Minibinder variants against a Bacillota glyoxalase-family protein

The target was a glyoxalase/fosfomycin resistance/dioxygenase domain-containing protein from Bacillota.

Target sequence: MQNKVRIMLYVSDVMQHAMFWQENFQADIVEEIDLQEGYKNIVLGLAPTIELSLFDKAFITKYSPEVADNVPSLMLYRTDFFELHERMAQAMEIVEVNGTQTFAFPDPDGHYFVVAKG

Starting minibinder: GFENITFAAWAARIRAQIADDPEVAELIGDAVEAILDFFGLEVAELAGAVAQFVYDDEDGDRRYIDVFIDSDGRLHGPKVSEDNKEFKFN

This is the structural model for those sequences.
Amino acid sequence: MQNKVRIMLYVSDVMQHAMFWQENFQADIVEEIDLQEGYKNIVLGLAPTIELSLFDKAFITKYSPEVADNVPSLMLYRTDFFELHERMAQAMEIVEVNGTQTFAFPDPDGHYFVVAKG
Amino acid sequence: GFENITFAAWAARIRAQIADDPEVAELIGDAVEAILDFFGLEVAELAGAVAQFVYDDEDGDRRYIDVFIDSDGRLHGPKVSEDNKEFKFN
Repeated sequence: MQNKVRIMLYVSDVMQHAMFWQENFQADIVEEIDLQEGYKNIVLGLAPTIELSLFDKAFITKYSPEVADNVPSLMLYRTDFFELHERMAQAMEIVEVNGTQTFAFPDPDGHYFVVAKG
Repeated sequence: GFENITFAAWAARIRAQIADDPEVAELIGDAVEAILDFFGLEVAELAGAVAQFVYDDEDGDRRYIDVFIDSDGRLHGPKVSEDNKEFKFN
């Protein structure tokens, strides 16, 4: 039995976003699933039991419209925090929140997530 | 509604919603604990997310348990399915 949790991201271009996460977070593609009408679902490994599941927003808008406009708020704890900040061109300035160093970054669709020093 | 709950409070609410099926409750509990370990337990920023718990049933067939946490922090689901094509929560 696999005890995996997938967090859904609905994006404009699944391959573009998969490359973004692979390049910046060293996320591996762990699964590619063919869907109807030529759409693909790509699943990325972020941690041993945590995965990021990418769907085209167009597909979700058509088949699951009640969730299509939701975008998760994520804070990602990373031990390579400073190296990641240096590496990621899109990273915002580091700010401290409640004693924890953080920076925000946009994905290719302009949705912002946060990295926290782990 | 709920907005800034801890992961532990979120986990307790999911478990309470699925208490009628002990196998599913145990599976979701294990997956929620994995989420809490990953996020460090002090992050309350999972609102607006669909989380999917993946397991293999007794016959080896993949199953999905979908939970939606809306922008108000309300929990929708769980919904058990055999495919990965629709995320509908009543």

All structures and changes in binding described here were predicted by computation, and none was measured.

Step 1 made Phe39Leu in the binder's second helix, and it was computed to be unfavorable. Phe39 had rested against the target's Leu74 and Leu76. The variant could not be placed reliably, so it is only an inference that leucine was too small for this hydrophobic patch. The starting design remained the running best.

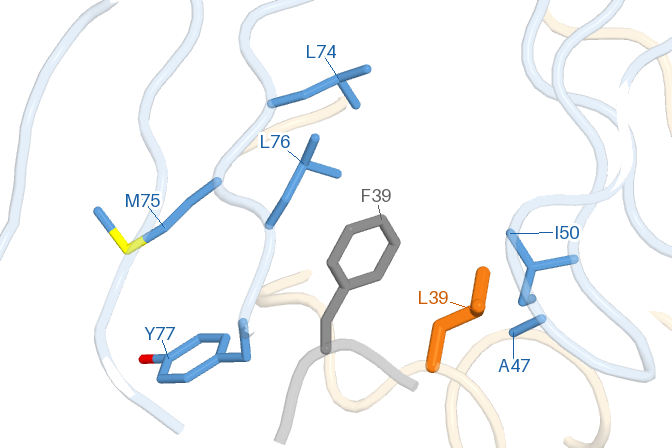
Phe39Leu laid onto the earlier pose, with the old side chain gray, the new one orange and target residues, including Leu74 and Leu76, blue. Only one of the repeated predictions is pictured each time, with dashes for its possible hydrogen bonds; the text counts only contacts that most of the models share.

Step 2, Phe7Leu in the first helix, came out neutral and was not kept. Phe7 had no consistent contact with the target and the variant's pose was uncertain, leaving little to interpret.

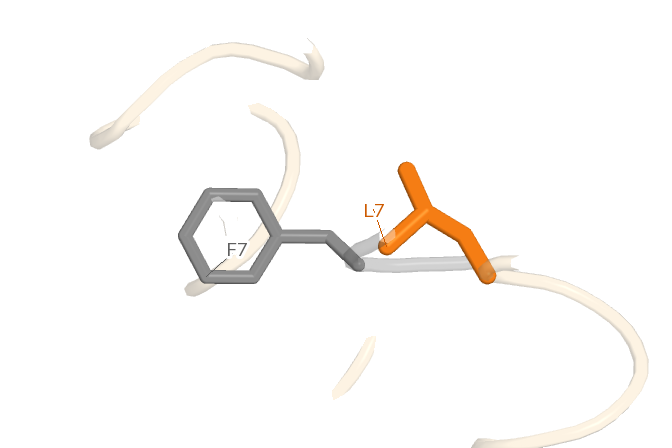
Phe7Leu, with no target residue near enough to draw.

Step 3 combined Ala34Ile in the second helix with Ala51Ile in the first strand. The pair was computed to be favorable and became the running best. Ile34 packed against the target's Ile50, which alanine had only grazed. Position 51 stayed in light contact, shifting from the target's Arg6 and Ile7 to Val5 and Arg6. Added hydrophobic surface or isoleucine's preference for strands may have helped, but this step could not separate the mutations.

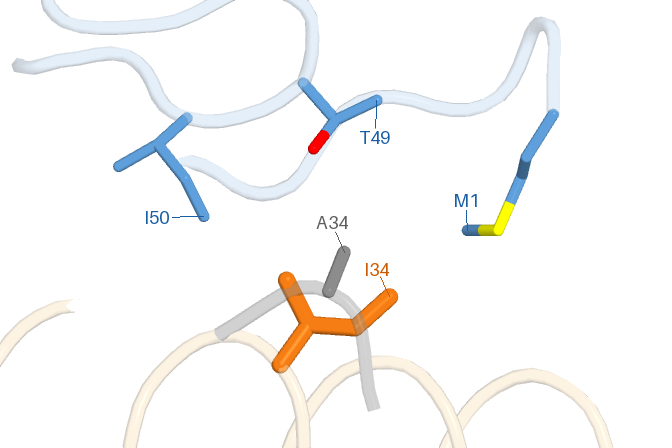
Ala34Ile beside the target's Met1, Thr49 and Ile50.

In step 4, Val54His in the first strand was computed to be strongly unfavorable and was dropped. Val54 had formed a backbone hydrogen bond with the target's Lys4 and leaned on Arg6. No reliable pose emerged for the variant. Plausibly, replacing a small, strand-favoring side chain with a bulkier polar ring disturbed the pairing of binder and target strands.

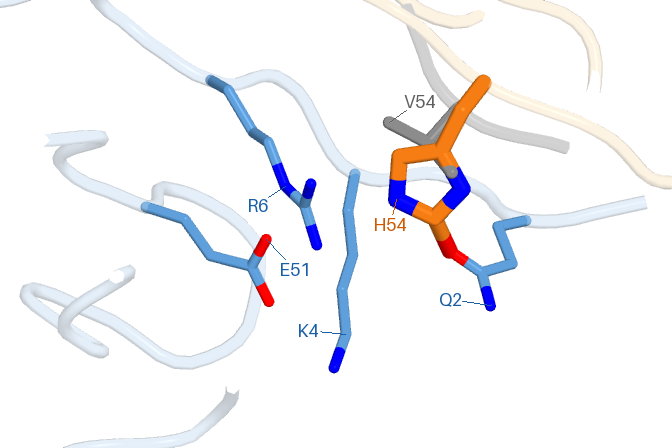
Val54His with the target's Gln2, Lys4, Arg6 and Glu51.

Step 5 paired Phe68Leu in the second strand with Lys85Pro in a loop, and the computed effect was unfavorable. Leu68 only brushed the target's Val67 and Asn70, where phenylalanine had packed. Pro85 kept contact with the target's Leu35 and added Phe55, but the binder's Phe39 and Phe87 lost target Leu74 and Met8, respectively. Either mutation could have been responsible, and neither was kept.

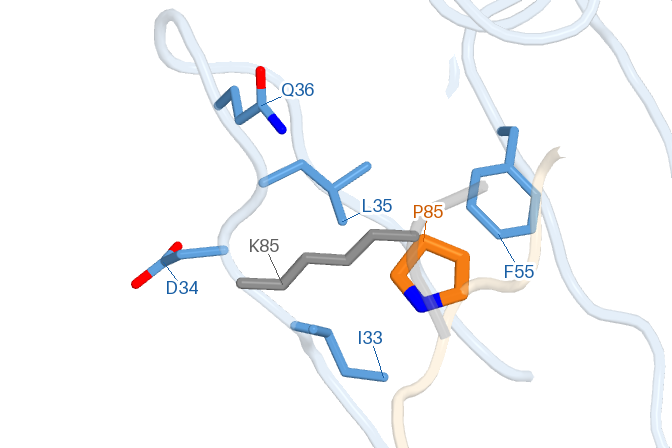
Lys85Pro near the target's Ile33, Leu35 and Phe55.

Step 6 put Ala49Phe into the first strand. It was computed to be strongly favorable and was carried forward. Alanine had scarcely reached the target's Pro72, whereas the ring lay against Ile7, Pro72 and Leu74, probably filling a vacant hydrophobic space. Elsewhere, the binder's Gln52 gained a hydrogen bond to target Arg6 and its Phe87 reached target Phe59, although binder residues 34, 38 and 85 lost some packing.

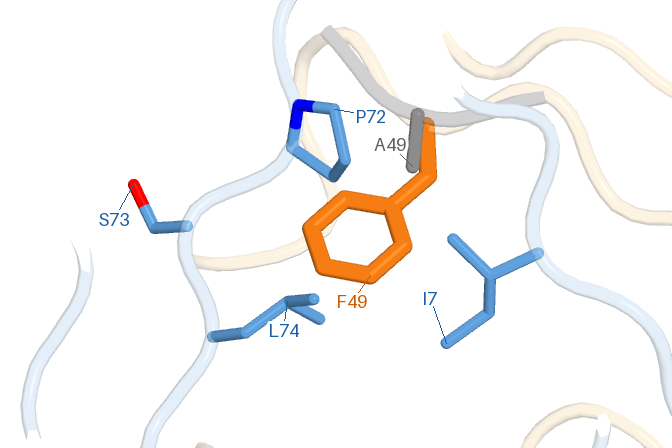
Ala49Phe among the target's Ile7, Pro72, Ser73 and Leu74.

Step 7 tried Phe89Ile in the binder's tail, with no appreciable computed change, so the running best stood. A backbone hydrogen bond to the target's Glu66 disappeared, but packing against Val67 survived, suggesting that an aliphatic group could serve there. The binder's Phe87 also moved from target Phe55 and Phe59 to Val67.

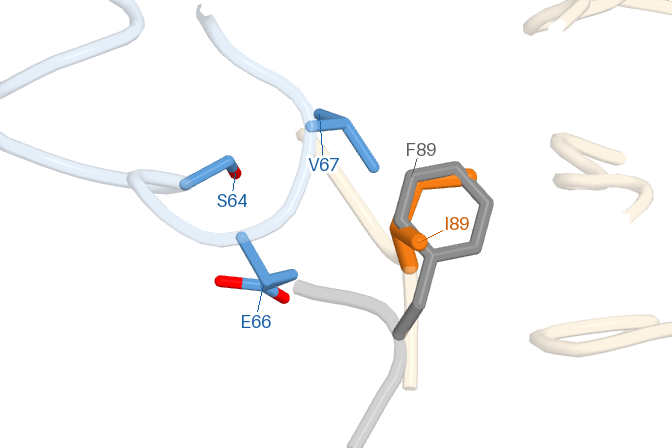
Phe89Ile with the target's Ser64, Glu66 and Val67.

The loop mutation Leu41Thr, in step 8, was computed to be strongly unfavorable and was discarded. Leu41 had only skimmed the target's Ser73, and threonine made no lasting contact, which hardly explains so large an effect. Among other gains and losses, the binder's Gln52 gave up its side-chain hydrogen bond and packing with target Arg6. Leucine may have supported the binder's own fold in a way that a smaller, polar residue could not.

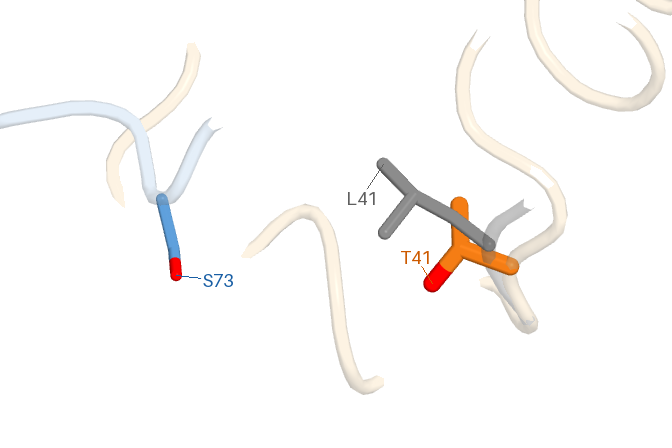
Leu41Thr next to the target's Ser73.

Step 9 made Phe68Ile in the second strand and Phe89Tyr in the tail, together computed to be unfavorable. Ile68 held on to the target's Val67 but lost Asn70. Tyr89 gave up the contacts with target Glu66 and Val67 and merely grazed Tyr63. Both positions thus loosened their hold on one target loop, so the cost could not be assigned. The running best was unchanged.

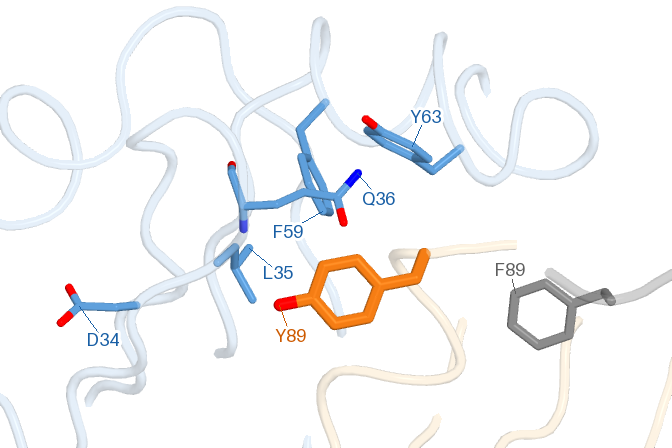
Phe89Tyr, with the old binder laid onto the new pose, near the target's Leu35, Phe59 and Tyr63.

In step 10, Phe53Val in the first strand was computed to be favorable and joined the running best. Phenylalanine had packed against the target's Asn3 and Val5, while valine made only glancing contact with Lys4. However, the binder's Ile34 regained target Ile50, and its Phe39 reached target Leu46. Removing the ring may have let the second helix settle closer, and valine also suits a strand.

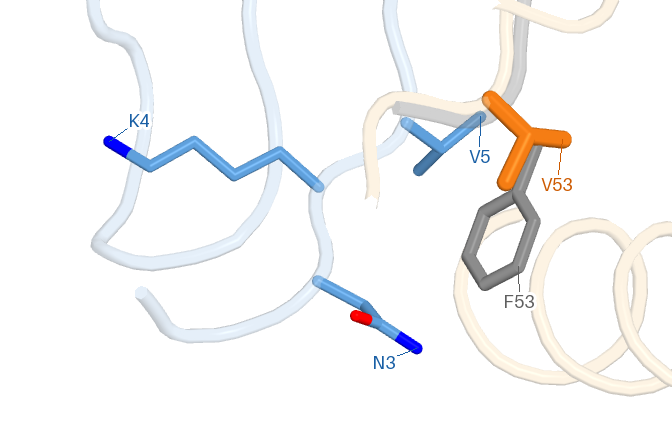
Phe53Val alongside the target's Asn3, Lys4 and Val5.

Step 11, the loop mutation Glu86Pro, was computed to be neutral and was not adopted. Glutamate had no stable partner, whereas proline met the target's Phe55, Phe59 and Ile60, and the binder's Asn84 gained a hydrogen bond to target Asn41. These added contacts did not translate into better predicted binding.

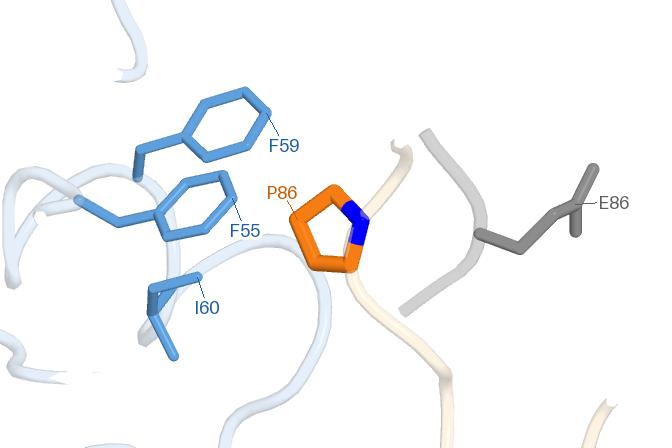
Glu86Pro, with the old binder laid onto the new pose, beside the target's Phe55, Phe59 and Ile60.

Step 12 introduced Arg62Val in the second strand, and the prediction hardly moved, so arginine stayed. It had formed a salt bridge with the target's Glu31 while sitting near the positively charged Arg6. Valine kept the packing against target Met1 and removed both the attraction and the repulsion, which may have cancelled out.

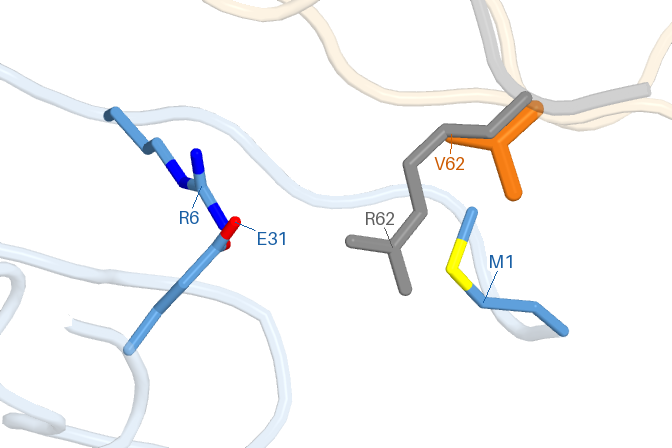
Arg62Val with the target's Met1, Arg6 and Glu31.

Step 13 placed Leu27Lys and Ile35Tyr in the second helix. The computed outcome was unfavorable, and both were dropped. Position 27 still just brushed the target's Asn3, while Tyr35 retained target Val5 and Ile7 and added Ile50. Yet the binder's Ala31, Ile34 and Phe39 each lost a contact with that patch, so tyrosine may have crowded its neighbors. A cost from the lysine could not be excluded.

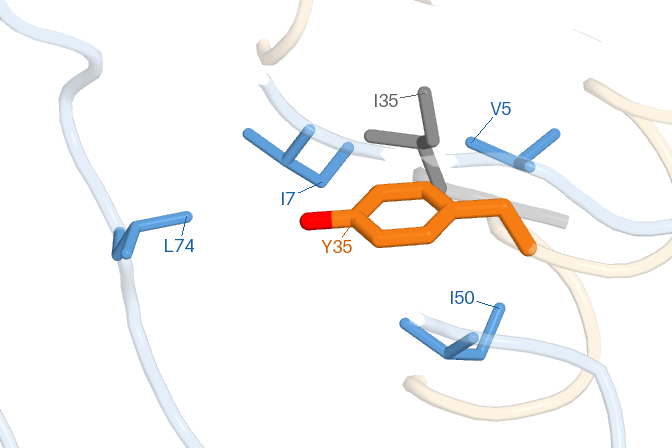
Ile35Tyr among the target's Val5, Ile7, Ile50 and Leu74.

In step 14, Glu45Gln in a loop and Asp56Arg in the first strand were computed to be neutral together and were set aside. Position 45 lost a faint contact with the target's Ser73. Arg56 still lay against target Met1 but lacked aspartate's hydrogen bond to its backbone, suggesting that this bond was dispensable.

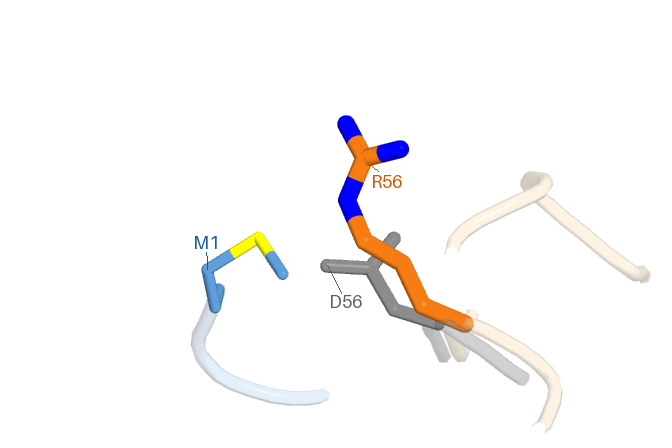
Asp56Arg beside the target's Met1.

Step 15 combined Leu27Pro in the second helix with the loop mutation Lys85Met, a pair computed to be unfavorable and not retained. Pro27 lost the light touch on the target's Asn3. Met85 packed against target Leu35, whereas lysine had contacted Ile33 and hydrogen-bonded to the backbone of Asp34. The binder's Asn84 also lost target Ile33. Either these losses or proline's tendency to disrupt helices could account for the result.

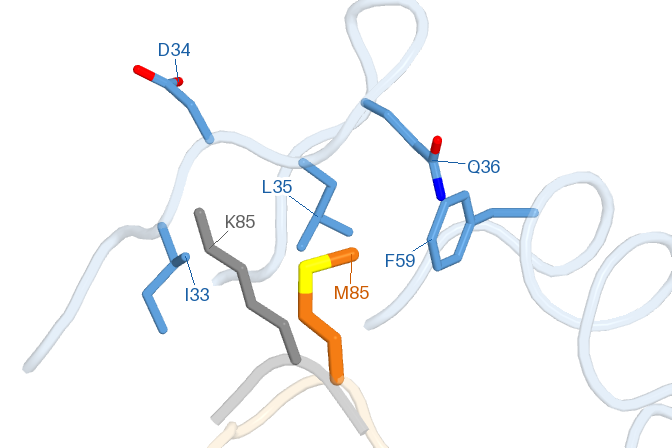
Lys85Met near the target's Ile33, Asp34 and Leu35.

Step 16 was the reversion Ile34Ala, which made little computed difference, and Ile34 stayed. Contact with the target's Ile50 faded, and the binder's Phe39 lost target Leu76 while its Lys85 gained target Leu35. This hinted that Ala51Ile had mattered more in step 3, though the surrounding sequence had since changed.

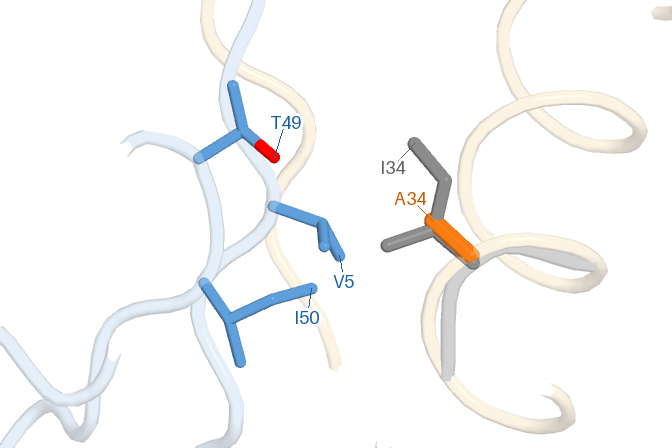
Ile34Ala with the target's Val5, Thr49 and Ile50.

Asp56Phe in the first strand, step 17, was computed to be neutral and was left out. The ring packed against the target's Met1 without the hydrogen bond, much as arginine had. Acidic, basic and aromatic side chains therefore all appeared tolerable here.

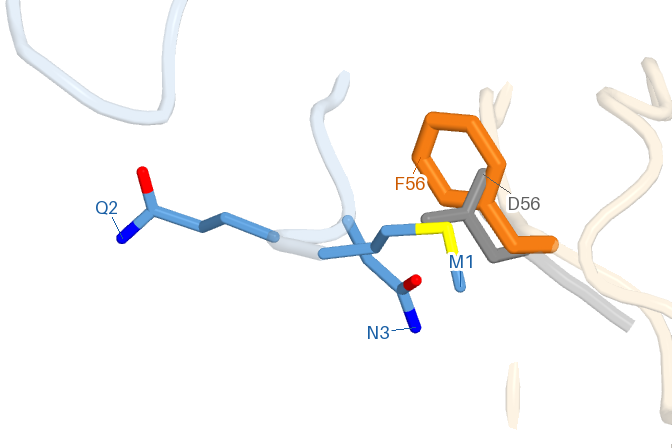
Asp56Phe near the target's Met1, Gln2 and Asn3.

Step 18 made Asn90Lys at the binder's C-terminus, and predicted binding stayed about level, leaving the running best in place. Asparagine had only grazed the target's Glu66, and lysine formed no steady contact despite its complementary charge, perhaps because the chain end was mobile.

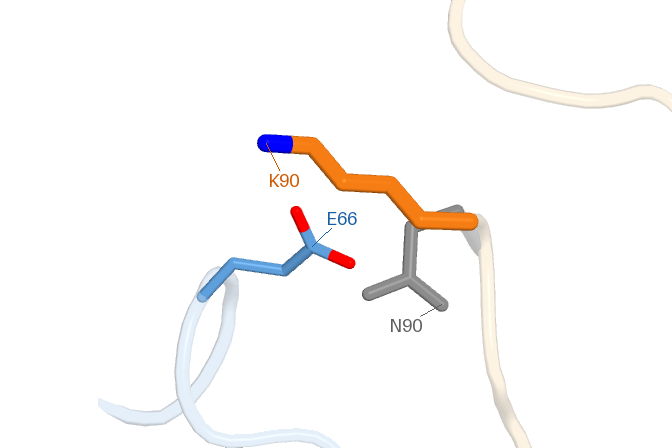
Asn90Lys with the target's Glu66.

Step 19 joined Gly29Ile in the second helix to Glu86Pro in the loop. The pair was computed to be favorable and became the running best. Pro86 packed against the target's Phe55 and Phe59, and the binder's Gly48 and Asn84 gained hydrogen bonds to target Asn70 and Asn41, respectively, while some packing elsewhere was lost. Position 29 had no steady target contact before or after. Since Glu86Pro alone had been neutral on the same background, Gly29Ile seemed to contribute, by itself or with the proline, possibly by steadying the helix through the removal of a flexible glycine.

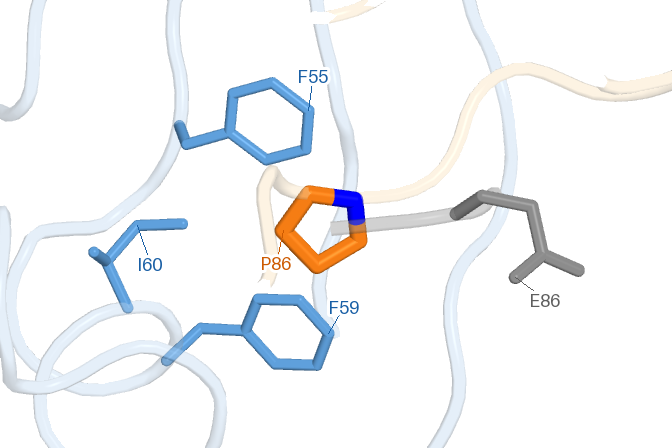
Glu86Pro, with the old binder laid onto the new pose, next to the target's Phe55 and Phe59.

That variant was the best overall, carrying Gly29Ile, Ala34Ile, Ala49Phe, Ala51Ile, Phe53Val and Glu86Pro. It was computed to be far more favorable than the start, with a confidently modelled interface.

Final sequence: GFENITFAAWAARIRAQIADDPEVAELIIDAVEIILDFFGLEVAELAGFVIQVVYDDEDGDRRYIDVFIDSDGRLHGPKVSEDNKPFKFN

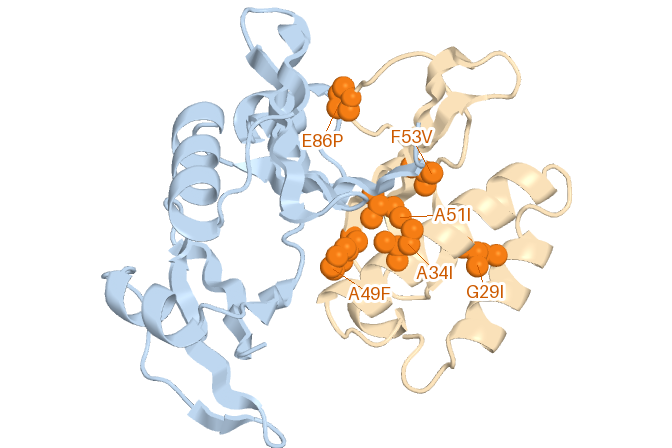
The whole final complex, with the target pale blue, the binder pale orange and side chains that differ from the start as orange spheres.

Against this target, the predictions favored a paired strand flanked by hydrophobic packing. The binder's Val50, Gln52 and Val54 made backbone hydrogen bonds with the target's Met8, Arg6 and Lys4, respectively. Along that binder strand, compact branched side chains suited positions 53 and 54, and possibly 51. Position 49 benefited greatly from an aromatic ring reaching the target's Ile7, Pro72 and Leu74.

On the binder's second helix, Ile35, Phe38 and Phe39 covered the hydrophobic surface around the target's Val5, Ile7, Ile50 and Leu74, with phenylalanine preferred to leucine at 39. The binder's Phe68, Phe87 and Phe89 gathered around target Val67, although isoleucine also served at 89. Residues with little direct contact counted too: the predictions favored keeping the binder's Leu41, and adding Ile29 together with Pro86.

The binder changes to avoid, by these predictions, were histidine at 54, threonine at 41, and a return to alanine at 49 or phenylalanine at 53. Smaller side chains at 68, tyrosine at 35 or 89, and replacements at 27 or 85 were also suspect, but were tested only in pairs. The charge changes tried at 45, 56, 62 and 90 offered no predicted gain.